# Nanobody design against a ribosomal subunit interface protein

The target was a ribosomal subunit interface protein from a Candidatus Parcubacteria bacterium.

Target sequence: MKIKFEKKYLNINPEQFMQREAGYAHIHSHHTNKYSFVRRMTRDHYPRFHVYVKSNDEMIEIDLHLDQKQTSYEGNHAHNAEYEGEQVEQEVARLKGLLNEIYKRQK

Starting nanobody, numbered sequentially: QVQLVESGGGLVQVGGSLRLSCVVSGSIPNFYWMGWYRQAPGKRREMVADITGGGTTNYAGSVKGRFTISRDNAKKTSYLQMNNVKPEDTGVYYCRLITNLVYWGQGTQVTVSS

Predicted structure:
Amino acid sequence: MKIKFEKKYLNINPEQFMQREAGYAHIHSHHTNKYSFVRRMTRDHYPRFHVYVKSNDEMIEIDLHLDQKQTSYEGNHAHNAEYEGEQVEQEVARLKGLLNEIYKRQK
Amino acid sequence: QVQLVESGGGLVQVGGSLRLSCVVSGSIPNFYWMGWYRQAPGKRREMVADITGGGTTNYAGSVKGRFTISRDNAKKTSYLQMNNVKPEDTGVYYCRLITNLVYWGQGTQVTVSS
């Protein structure tokens, strides 16, 4: 599930937002050379929320899914990922709420 | 108190058009997220479209090119323009508002008939 917004209305550092505001841990895959963010739902490694961020000069995109289990294929299509559902919707709503609080502070 | 009132639901022919409205009453900040969700019988509620306070839109793949979300900030209103409707568009359509809290409307029925 995706959260997209224009920087001119809400200018944030998405990496700092994910770590400092949203409580995500920054991770890196050496196989794919990709950076992302995770937040565990329990003391176990899974299930966890998994976020990729994209930004350009105009836009920020936060792409969220839920990892149910570690996949047997690194960097490949993940059959255990959940892109929709109640838990993903609740986490998206939480992140949007945090972004709205940051907007209020920047006024 | 914040309230959401949907309107514009009803019966529409396949290939026809319908416009849904969601009016927010009460005090809300200037930046907020509005969205439209739908639920067909026996299915889970799914996102249809959303729009930011800045006007950035996002659509479900099943409605891209057919539906358009828009907003009127002065009226605190969101619109969902539904064009070229299909039988699979039948369901209850819910407005959702996100400020620092999440608000849902009561829903409006859309029925696509052949």

All structures and binding effects here were computed, not measured.

## CDR3 and the target helix

Relative to the starting design, Thr56Lys/Arg96Lys/Thr99Lys/Asn100Leu made the nanobody a far poorer predicted binder. No reliable complex could be modelled. Binder Thr56 had rested against target Lys4 and Met59, and Thr99 had grazed target Lys96, so the new lysines may have met charge repulsion.

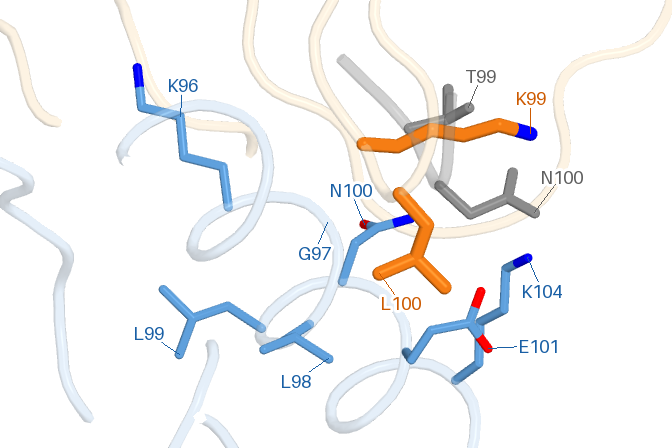
Asn100Leu and Thr99Lys on the earlier pose near target Lys96, Asn100 and Glu101, with old side chains gray, new ones orange and target residues blue. Each close-up shows one of several predicted models, with close polar atoms joined by dashes; some don't hold up in repeat predictions, and the text doesn't count them.

Asn100Pro was expected to strengthen the complex greatly and became the working design. The asparagine had only brushed the helix, whereas proline packed against target Glu101. In CDR1, binder Asn30 gained a backbone hydrogen bond to target Asn100, and Tyr32 engaged target Phe5 and Glu6. Proline restricts the backbone, which may have reseated the loops.

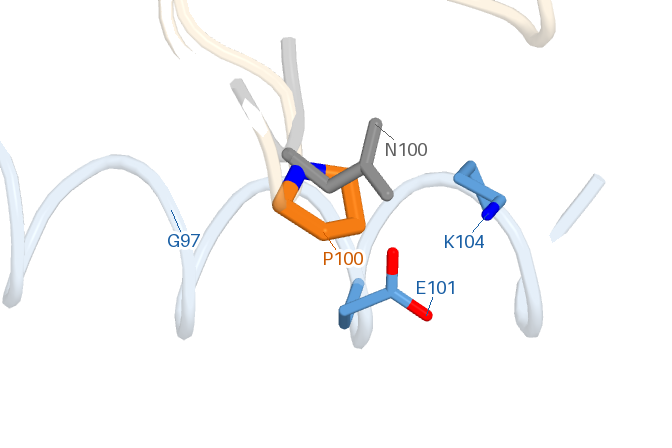
Asn100Pro beside target Gly97, Glu101 and Lys104.

Thr99Gly yielded a candidate predicted to grip far less firmly than the working design, with no dependable pose. The threonine had hardly touched target Gly97 and Asn100, so its contacts did not explain the loss.

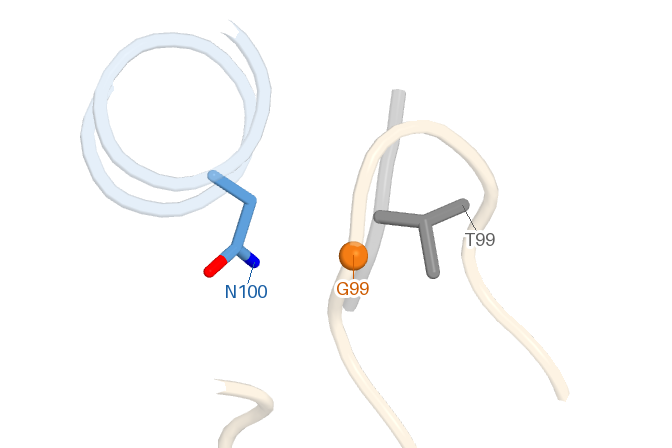
Thr99Gly near target Asn100.

## CDR2, the target strand and Lys96

For Asp50Tyr/Gly54Leu/Thr57Ser/Pro100Asn, predicted affinity fell sharply, and no credible pose emerged. This candidate removed both the salt bridge from binder Asp50 to target Lys96 and the helpful proline. Either could have mattered.

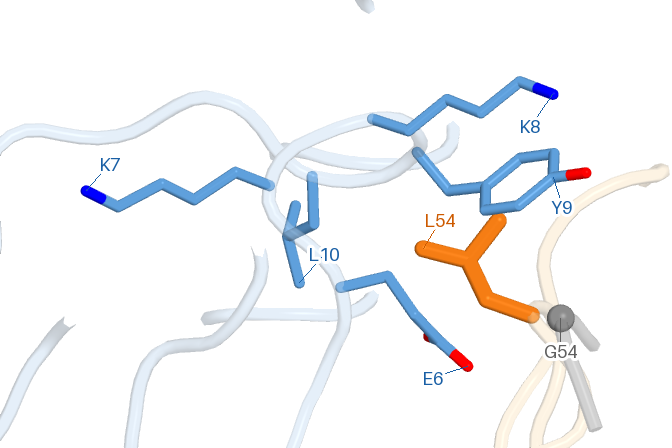
Gly54Leu on the earlier pose near target Glu6 and Tyr9.

As I read the model, Thr52Trp/Thr57Gln/Asn58His/Pro100Lys was a large loss for binding. Binder Trp52 reached target Phe5, Tyr9 and Leu10, but the hydrogen bonds from Thr52 to target Glu6 and from the Thr57 backbone to target Lys4 disappeared. His58 bonded to that lysine's backbone, and Lys100 still touched target Glu101. The bulky tryptophan may have displaced binder Tyr32, which lost target Phe5 and Glu6.

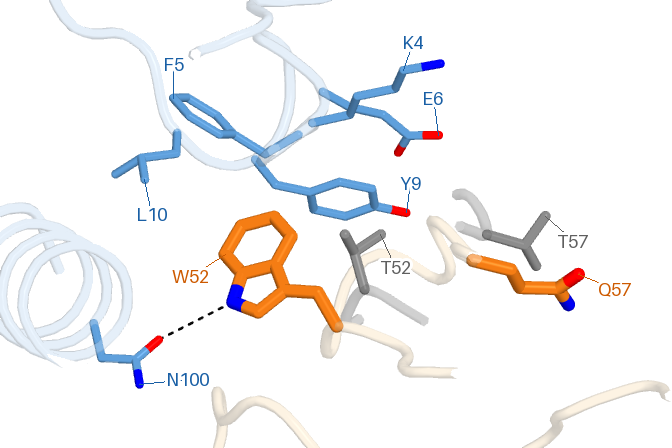
Thr52Trp and Thr57Gln near target Lys4, Phe5, Glu6 and Tyr9.

Given Tyr32Asn/Asp50Tyr/Thr52Gly/Gly55Lys, the nanobody was predicted to bind much worse, and its placement was uncertain. The substitutions removed the Asp50 salt bridge, two side chains bonded to target Glu6, and an aromatic ring lying against target Phe5, Tyr9, Leu10 and Tyr103.

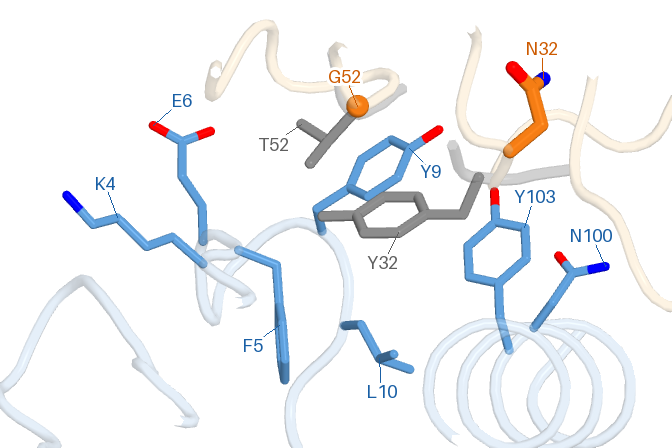
Tyr32Asn and Thr52Gly near target Phe5, Glu6, Tyr9 and Tyr103.

Asp50Asn alone made the working design a far poorer predicted binder, again without a trustworthy pose. Asparagine is about the size of aspartate but neutral, so the charge pairing with target Lys96 was probably essential. That also fitted both candidates carrying Tyr50.

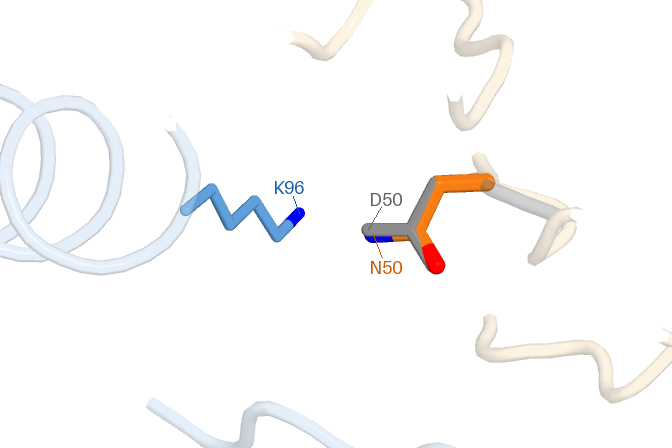
Asp50Asn on the earlier pose beside target Lys96.

## Binder position 98 and the helix face

Asn30Ser/Thr57Arg/Ile98Asp/Thr99Gln was expected to weaken the complex. Binder Asp98 formed a salt bridge with target Lys96, and Gln99 bonded to target Asn100. However, positions 30 and 57 lost their backbone hydrogen bonds to target Asn100 and Lys4, respectively. The new polar contacts apparently did not compensate.

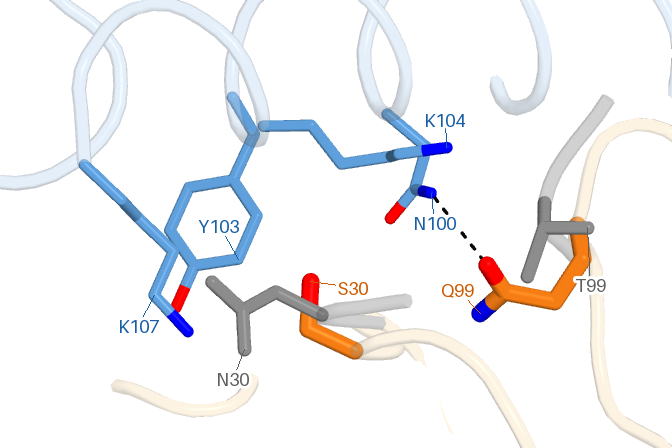
Asn30Ser and Thr99Gln near target Asn100, Tyr103 and Lys104.

Ile98Gln gave a firmer predicted grip and was carried forward. Isoleucine had packed against target Ala93 and Lys96. Glutamine kept the lysine contact and added a hydrogen bond to target Asn100, which plausibly suited this partly polar surface. Binder Phe31 also settled onto target Phe5, Tyr9 and Leu10, while the bonds from Tyr32 to target Glu6 and from Asn30 to target Asn100 were lost.

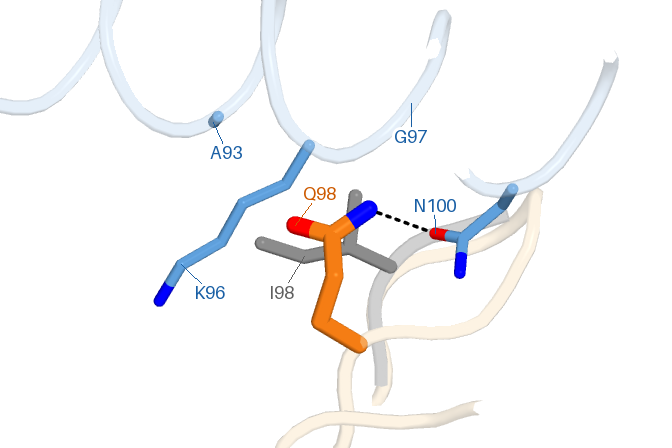
Ile98Gln beside target Ala93, Lys96 and Asn100.

## The strand edge and the aromatic patch

With Asn58Asp, predicted affinity stayed about level, so the working design was unchanged. The CDR2 asparagine had bonded to the backbone of target Lys2, while aspartate formed a salt bridge with target Lys4. This looked like an even trade.

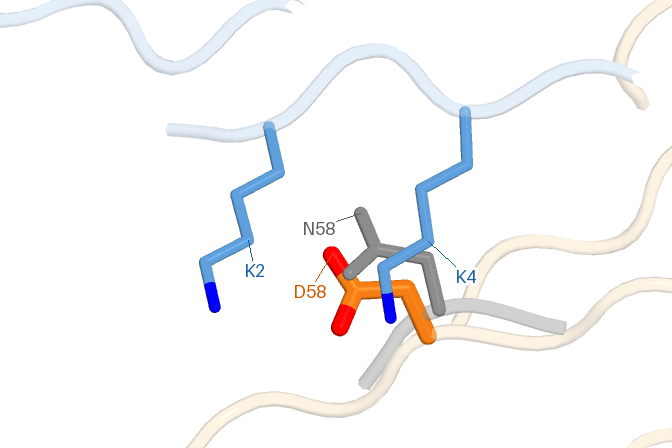
Asn58Asp beside target Lys2 and Lys4.

By my reading, Phe31Tyr was a loss for predicted binding. The CDR1 phenylalanine had nestled among target Phe5, Tyr9, Leu10, Leu99, Asn100 and Tyr103. Tyrosine bonded to target Glu6 but gave up Phe5, Leu99 and Asn100. Its hydroxyl probably kept the ring from seating in this largely hydrophobic patch.

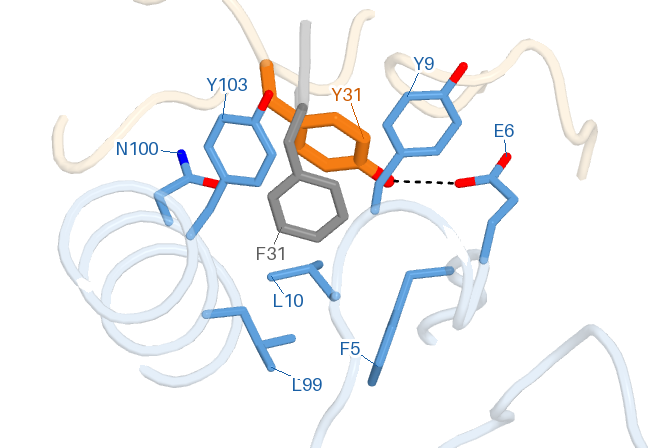
Phe31Tyr among target Phe5, Glu6, Tyr9, Leu10 and Leu99.

Given Gly54Leu alone, the nanobody was expected to bind worse. Leucine packed against target Glu6 and Tyr9, which glycine had only skimmed, so the contacts did not explain the outcome. This CDR2 turn may need glycine's backbone freedom.

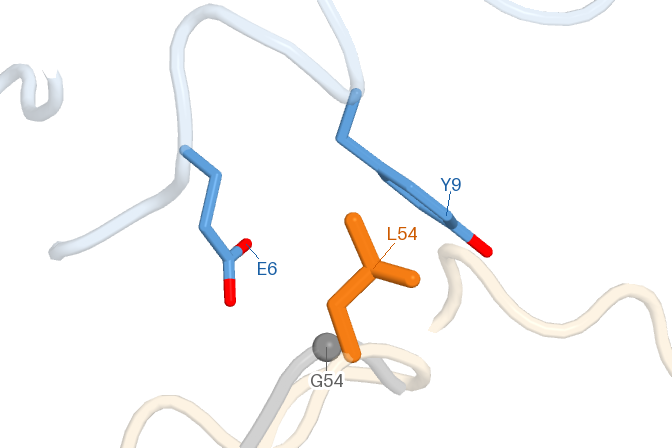
Gly54Leu beside target Glu6 and Tyr9.

Relative to the working design, Gly55Leu made a much poorer predicted binder. The glycine backbone had hydrogen-bonded to target Glu6, which leucine scarcely reached. A side chain here probably distorted the turn.

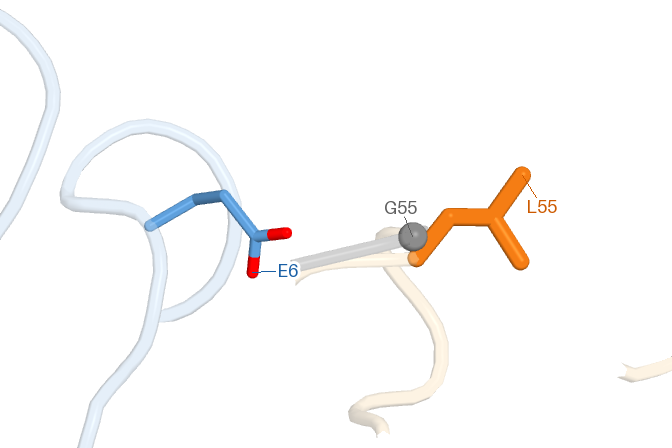
Gly55Leu near target Glu6.

## CDR3 and its CDR1 neighbours

Thr99Tyr was expected to weaken the complex. Threonine had just grazed target Asn100, while tyrosine reached target Lys104. Binder Phe31 meanwhile lost target Phe5, Tyr9 and Leu10, and Tyr32 returned to target Phe5 and Glu6. The large ring may have undone the CDR1 arrangement that accompanied Gln98.

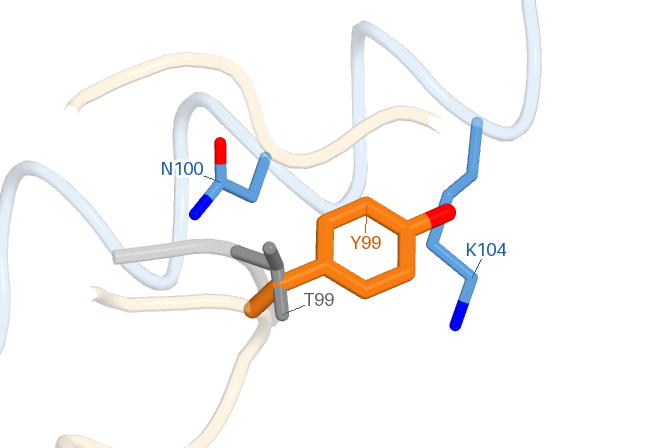
Thr99Tyr near target Asn100 and Lys104.

Tyr32Phe/Gly54Ser/Asn58Thr/Gln98Gly yielded a far looser predicted grip and no convincing pose. It removed binder Gln98's contacts with target Lys96 and Asn100, replaced a turn glycine, and changed the residue bonded to target Lys2. No single cause could be separated.

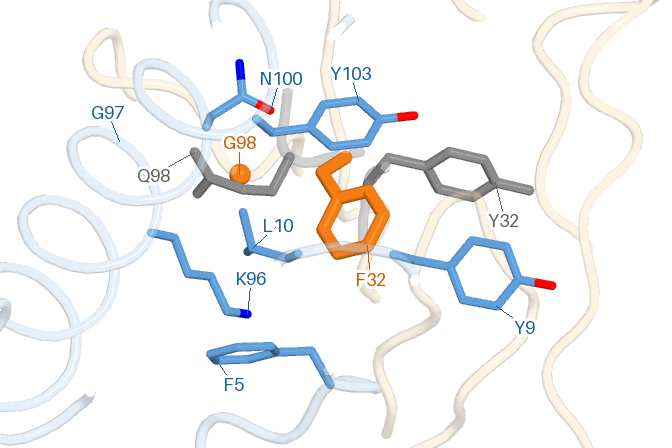
Gln98Gly and Tyr32Phe near target Phe5, Lys96 and Asn100.

For Asn30Ile/Asn58Asp/Thr99Gly/Pro100Thr, predicted affinity rose, making this the working design. Binder Ile30 packed against target Tyr9, which asparagine had only brushed. Asp58 paired with target Lys4, Thr100 kept the target Glu101 contact, and Gln98 engaged target Ala93. Gly99 lay lightly against the helix. Asn58Asp alone had been neutral and Thr99Gly very damaging in an earlier design, so context evidently mattered, and no one substitution could be credited.

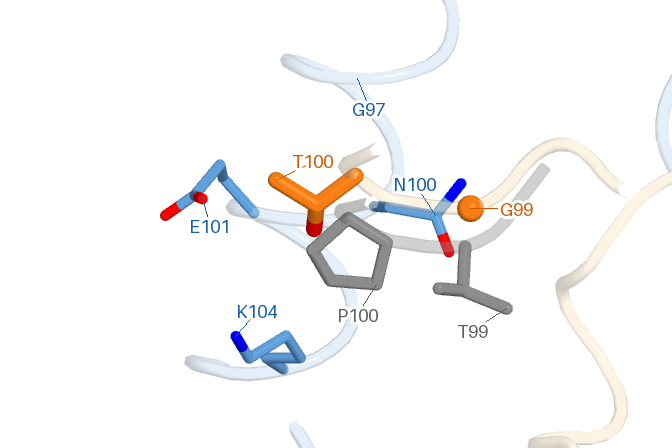
Pro100Thr and Thr99Gly near target Gly97, Asn100 and Glu101.

On the model's evidence, Leu101Asp was a loss for binding. Neither residue made lasting contact with the target, so the effect was presumably indirect. Binder Phe31 and Thr100 gained hydrogen bonds to target Asn100, but Tyr32 lost its packing there, and Thr56 lost its backbone bond to target Glu6.

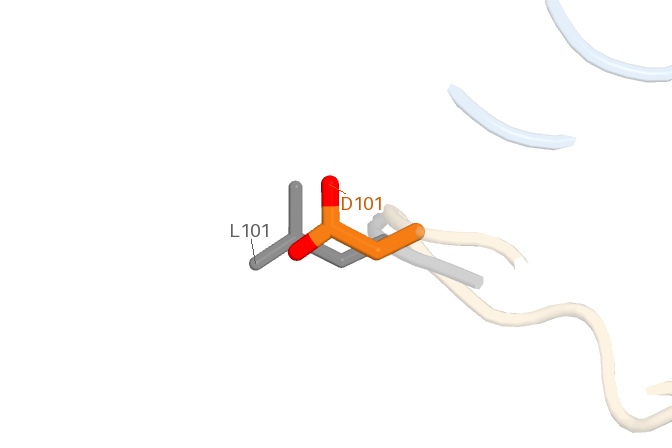
Leu101Asp, with no target residue close enough to draw.

## The complex and its interface

The best design carried Asn30Ile/Asn58Asp/Ile98Gln/Thr99Gly/Asn100Thr. It was predicted to bind far better than the start, with a confidently modelled interface.

Final sequence: QVQLVESGGGLVQVGGSLRLSCVVSGSIPIFYWMGWYRQAPGKRREMVADITGGGTTDYAGSVKGRFTISRDNAKKTSYLQMNNVKPEDTGVYYCRLQGTLVYWGQGTQVTVSS

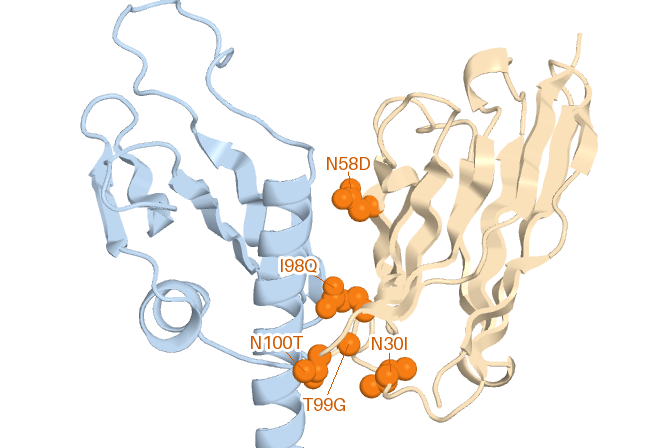
The whole final complex, with the target pale blue, the binder pale orange and side chains differing from the start as orange spheres.

The predictions favored a negative charge at binder position 50, facing target Lys96, and a phenylalanine at 31 for the patch around target Phe5, Tyr9 and Leu10. Binder Trp33, never varied, packed between the target's strand and helix. Along the strand, the best design kept threonines at 52, 56 and 57 for hydrogen bonds to target Glu6 and Lys4, with glycines at 54 and 55. Position 58 accepted asparagine or aspartate.

Against the helix, the predictions favored glutamine at binder 98, a small residue at 99 depending on its neighbours, and a compact proline or threonine at 100, beside target Glu101. They argued against neutralizing Asp50, adding a hydroxyl to Phe31, putting bulk at 54, 55 or 99, and replacing Leu101 with aspartate. New contacts often failed to help when established ones were lost.